An exposed run of helices poses an awkward chemical problem: a binder has to cover small and hydrophobic side chains while accommodating the charged ones scattered among them. That is the surface offered here by an HNH nuclease domain-containing protein from Actinomycetota, whose sequence may represent one domain of the protein. The binder is an 86-residue minibinder that lays two helices against it. All structures and changes in binding described here are computed, not measured.

Target sequence: MKTCSKCDLSKPLTEFNRSSRRGYQSRCRACQKTAYQETRARHKRLMKRANATRHEADPIARRLSNAATKARQLGCTVESFTSADLLAHWGSRGIDPTRCYYTGEPLGDGWHIDHMTPLSRGGAHAVWNLVPCTASVNISKHDRTADEYLQVAA

Starting binder: REDRREDRREDRREEFEDAVRFLFFLYVIWFLNDLFRYFRYARRYEGDLSPAEKRRAFRQFPRAQFPFYARAFLKDLADIEAEYAD

Each round alters the baseline, meaning the best design so far, and is judged against it. Edits always name binder residues.

Round 1 combines F22->M in the first helix with E83->Y in the second, and predicted binding is about the same. F22 rests against target H43, L46 and M47, whereas methionine reaches only the first two. The uncharged tyrosine gives up E83's salt bridge to target R49. Meanwhile, binder D79 takes over that pairing and binder L23 meets target L46, which may offset the losses. Neither edit is kept.

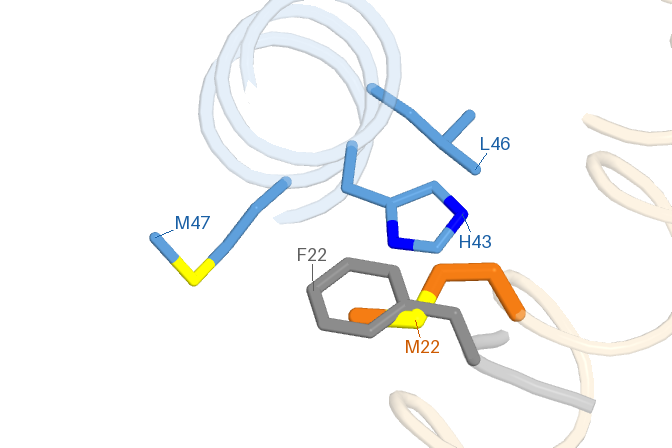
F22->M beside target H43, L46 and M47, with the old side chain gray, the new one orange and target residues blue. The close-ups each come from a single predicted structure, whose polar contacts are dashed; the text follows the consensus of the predictions, so the two can differ.

Round 2 tries R37->Q in the first helix and yields a comparable predicted binder. The arginine lies against target T82 and forms a salt bridge with target D85; the shorter, neutral glutamine makes no lasting contact. Exposed charge pairs often contribute little because water solvates the separate partners well, and that may apply here. R37 stays.

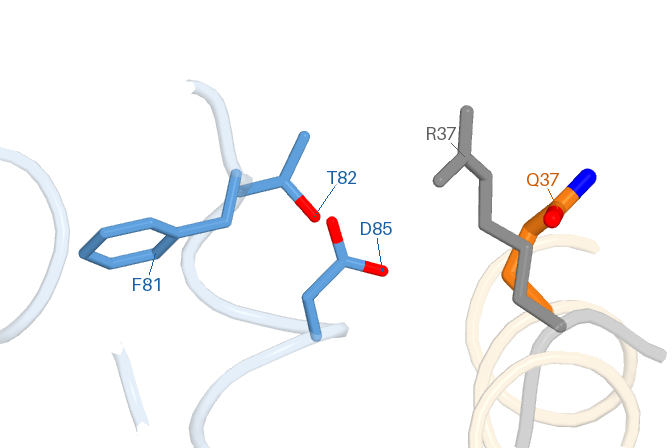
R37->Q with target F81, T82 and D85.

With Y41->R, one turn along the same helix, round 3 leaves predicted binding essentially level. The tyrosine covers target A88 and H89 and hydrogen-bonds to the histidine. Arginine retains only A88, while binder Y38 picks up target L87. The link to H89 appears dispensable, or at least replaceable, and the baseline is unchanged.

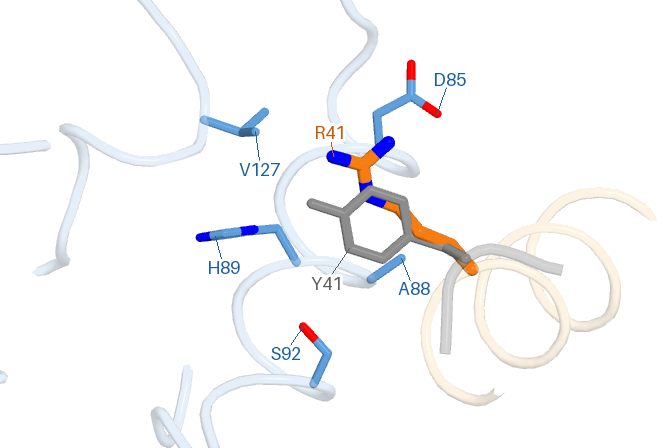
Y41->R with target D85, A88, H89, S92 and V127.

Round 4 makes A57->L in the binder's second helix, giving a better predicted binder. Both alanine and leucine sit against target G91. Glycine has no side chain, so the larger leucine plausibly covers exposed backbone that alanine leaves open. Binder Y38 also gains target L87, though it did so in round 3 without benefit, and binder D11 loses its salt bridge to target R27. The edit enters the baseline.

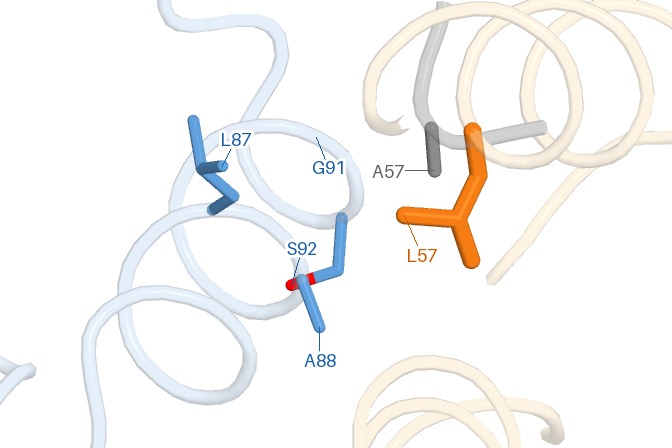
A57->L with target L87, A88, G91 and S92.

Round 5 pairs A19->W with D76->Y, and the result is a much poorer predicted binder. In the baseline, A19 on the first helix only grazes target L46, while D76 on the second meets target A50 and T53 and hydrogen-bonds to the threonine. The variant cannot be placed reliably on the target, so its contacts are unknown. Either large ring could crowd this stretch of helix, but the pair does not tell us which is responsible. Both are dropped.

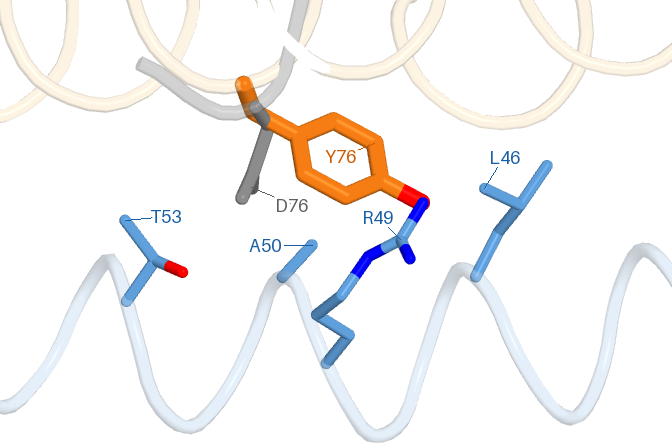
D76->Y with target L46, R49, A50 and T53, the variant laid onto the earlier design's pose.

In round 6, A64->L in the second helix makes a far poorer predicted binder. The alanine touches target L87, and a leucine might seem a natural hydrophobic partner for it, yet the variant has no dependable binding arrangement. Its branched side chain may fit badly here, although the contacts cannot establish that. The baseline keeps alanine.

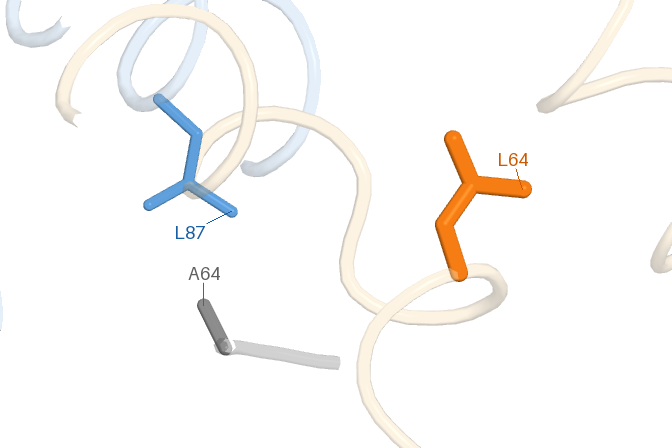
A64->L with target L87, the variant laid onto the earlier design's pose.

Round 7 brings Q60->E together with A64->R, and this design is a better predicted binder. Q60, also in the second helix, hydrogen-bonds to the backbone of target L87 and touches target P97. Glutamate lacks the amide donor and makes no steady target contact. R64 keeps the contact with L87, so size alone cannot explain round 6: perhaps a flexible, unbranched chain fits where leucine does not. E60 and R64 are a turn apart and might also stabilize their helix by pairing charges. The target contacts do not explain the gain, and neither edit can be credited alone. Both are carried forward.

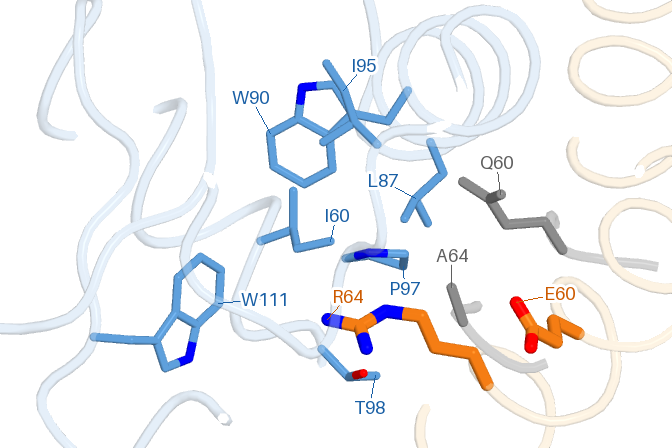
Q60->E and A64->R with target I60, L87, W90, I95, P97, T98 and W111.

Round 8 introduces D18->S in the first helix, with little change in predicted binding. Aspartate forms a salt bridge with target R42 and a hydrogen bond with target H43. Serine's hydroxyl preserves the hydrogen bond, and binder L23 gains target L46. A small polar group seems sufficient here, but with no improvement, D18 remains.

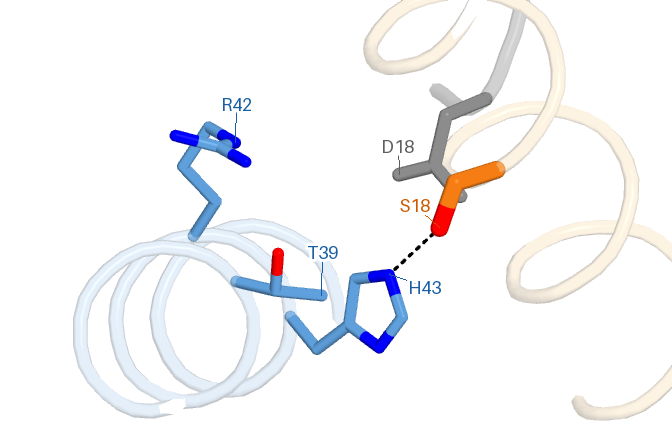
D18->S with target T39, R42 and H43.

The edits of round 9, E15->D and Q65->R, produce a much poorer predicted binder. E15 in the first helix lies along target R42. In the current baseline, Q65 in the second helix hydrogen-bonds to target D58 and touches target L87. Arginine might be expected to pair with D58, but the variant yields no trustworthy complex. It may be too long for the space, or the shortened acid at 15 may be at fault; this round cannot separate them. Neither is retained.

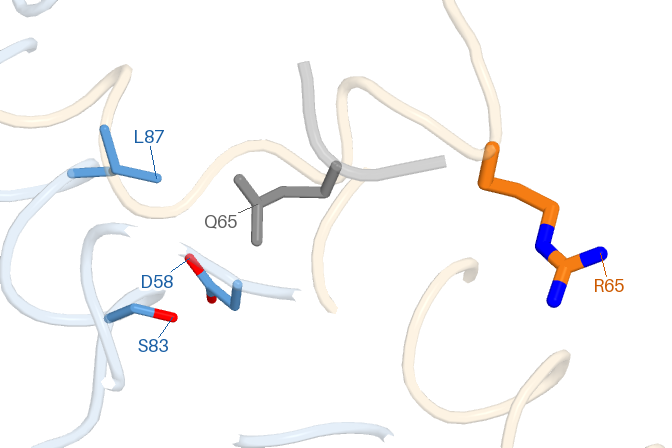
Q65->R with target D58, S83 and L87, the variant laid onto the earlier design's pose.

Round 10 tests Y27->S in the middle of the first helix, and the predicted binder is far poorer. The tyrosine lies against target A50 and R54 and hydrogen-bonds to the backbone of A50. With serine, the binder's position becomes uncertain. Serine still has a hydroxyl, but it has neither the reach nor the broad ring, which suggests that this site needs one or both. Y27 is kept.

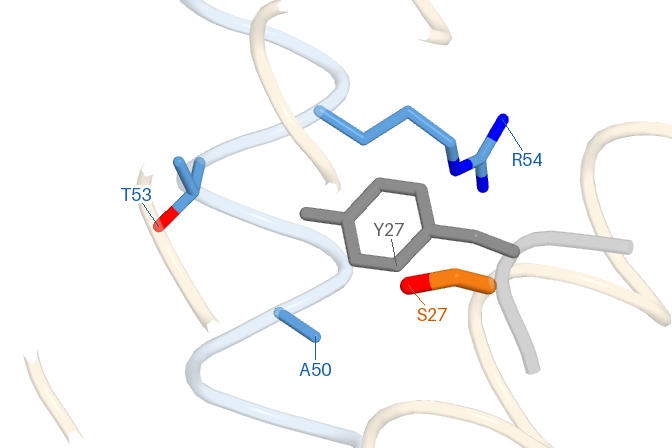
Y27->S with target A50, T53 and R54, the variant laid onto the earlier design's pose.

L49->V, in the loop between the binder's helices, makes round 11 a poorer predicted binder. Leucine leans on target S92, while the shorter valine only brushes target S92 and G94. Binder R64 gains target P97, but binder Q65 loses its hydrogen bond to target D58. The loop probably needs leucine's reach to keep this end seated, and the edit is discarded.

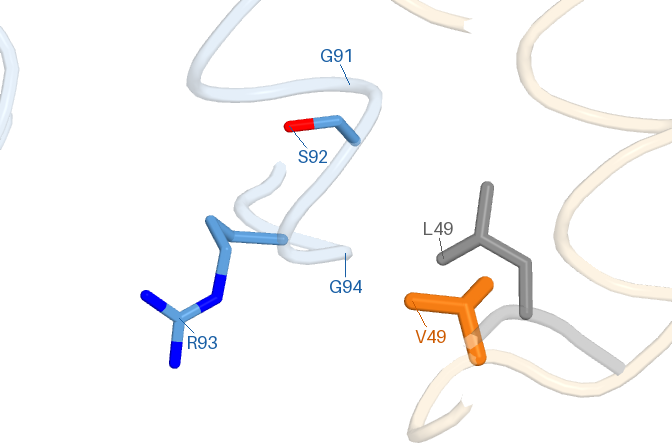
L49->V with target G91, S92, R93 and G94.

Round 12 makes Y45->L near the end of the first helix and gives a much poorer predicted binder. The tyrosine also rests on target S92, and with leucine no convincing placement emerges. Hydrophobicity alone seems insufficient; the longer, flat ring may cover the end of this target helix or brace the binder's own turn. Tyrosine stays.

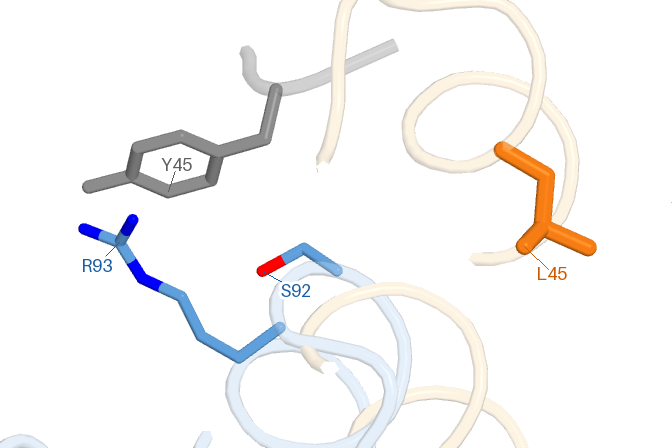
Y45->L with target S92 and R93, the variant laid onto the earlier design's pose.

A72->H in the second helix, tried in round 13, also yields a far poorer predicted binder. Alanine touches target T53, and histidine extends to target A57 as well, while binder D18 settles against target H43. However, binder Y27 loses its hydrogen bond to the target A50 backbone, binder F61 leaves target L87, and binder Q65 no longer bonds to target D58. The ring probably acts as a wedge, adding local contact while displacing more valuable ones. The edit is rejected.

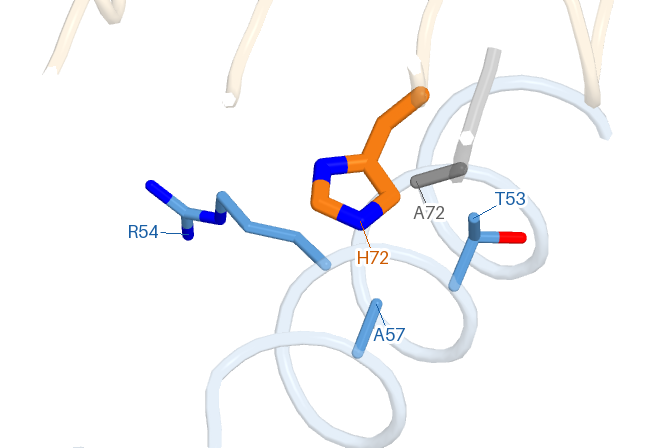
A72->H with target T53, R54 and A57.

Round 14 substitutes F61->R in the second helix, and a much poorer predicted binder results. Phenylalanine covers target A84 and L87, a nonpolar patch that arginine scarcely reaches. Binder L57 loses target G91, binder Q65 loses its hydrogen bond to target D58, and binder E15 approaches the like-charged target E38. Replacing a hydrophobic ring with a charge apparently unsettles the wider interface, so F61 remains.

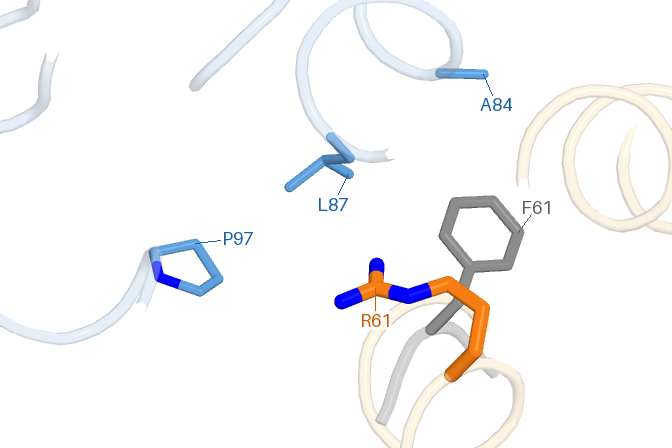
F61->R with target A84, L87 and P97.

In round 15, D34->A in the first helix gives a similar predicted binder. Aspartate sits against target A84, whose methyl group offers its charge no partner, and alanine makes only a glancing contact. That contact seems to contribute little. The baseline stands.

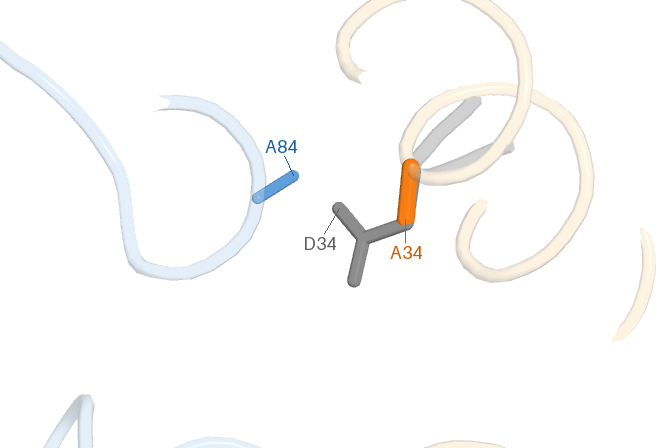
D34->A with target A84.

Round 16 combines L49->V with Q65->R and is a far poorer predicted binder. The baseline's contacts here are binder L49 with target S92 and binder Q65 with target D58 and L87; the variant is too uncertainly placed to show what replaces them. L49->V alone did less damage in round 11, so the arginine appears to add harm of its own, consistent with round 9. Both edits are set aside.

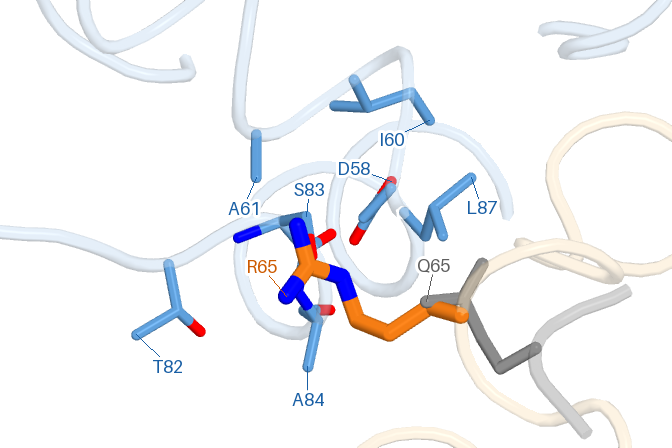
Q65->R with target D58, I60, A61, T82, S83, A84 and L87, the variant laid onto the earlier design's pose.

Round 17 tries D76->Q, and predicted binding hardly moves. Glutamine preserves aspartate's contacts with target A50 and T53, including the hydrogen bond to T53, and also touches and hydrogen-bonds to target R49. The charge therefore seems unnecessary when a polar group remains, though the added contact brings no clear gain. D76 is retained.

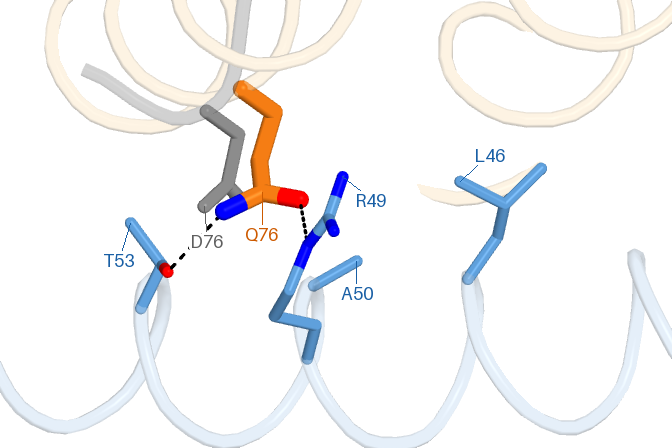
D76->Q with target L46, R49, A50 and T53.

The best design overall is the baseline from round 7, carrying A57->L, Q60->E and A64->R. It is a better predicted binder than the starting design, and its interface is modelled with confidence.

Final binder: REDRREDRREDRREEFEDAVRFLFFLYVIWFLNDLFRYFRYARRYEGDLSPAEKRRLFREFPRRQFPFYARAFLKDLADIEAEYAD

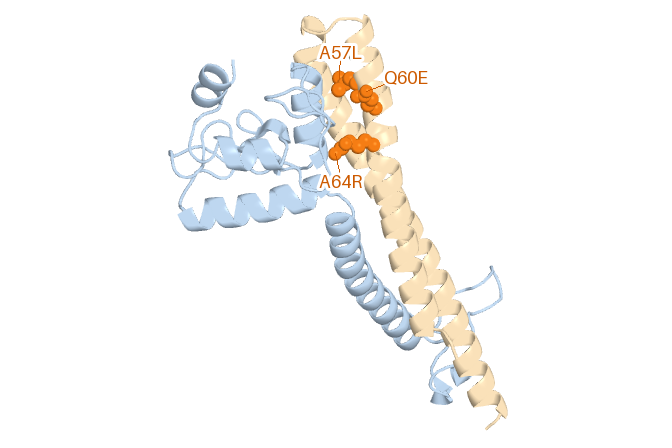
The whole final complex, with the target pale blue, the binder pale orange and the side chains that differ from the start as orange spheres.

For this target, the predictions favor close coverage of two helical patches. On the first, around target A50 to R54, they favor a long aromatic hydrogen-bond donor at binder 27 and a small residue at binder 72. On the second, from target A84 to S92, they favor a hydrophobic ring at binder 61, tyrosine at 45, and leucines at 49 and 57. Between the patches, glutamine at binder 65 suits target D58 and L87, and binder E60 and R64 are favored as a pair. Binder W30 and F68 also lie in the interface, but their importance is untested.

The predictions are more forgiving at binder 18, 34, 37, 41 and 76, where individual salt bridges or polar groups can change with little effect. They argue against shrinking binder 27, 45 or 49, placing arginine at 61 or 65, leucine at 64 or histidine at 72, and adding large rings at 19 and 76 together. A new contact seems worthwhile only when the rest of the binder can stay seated around it.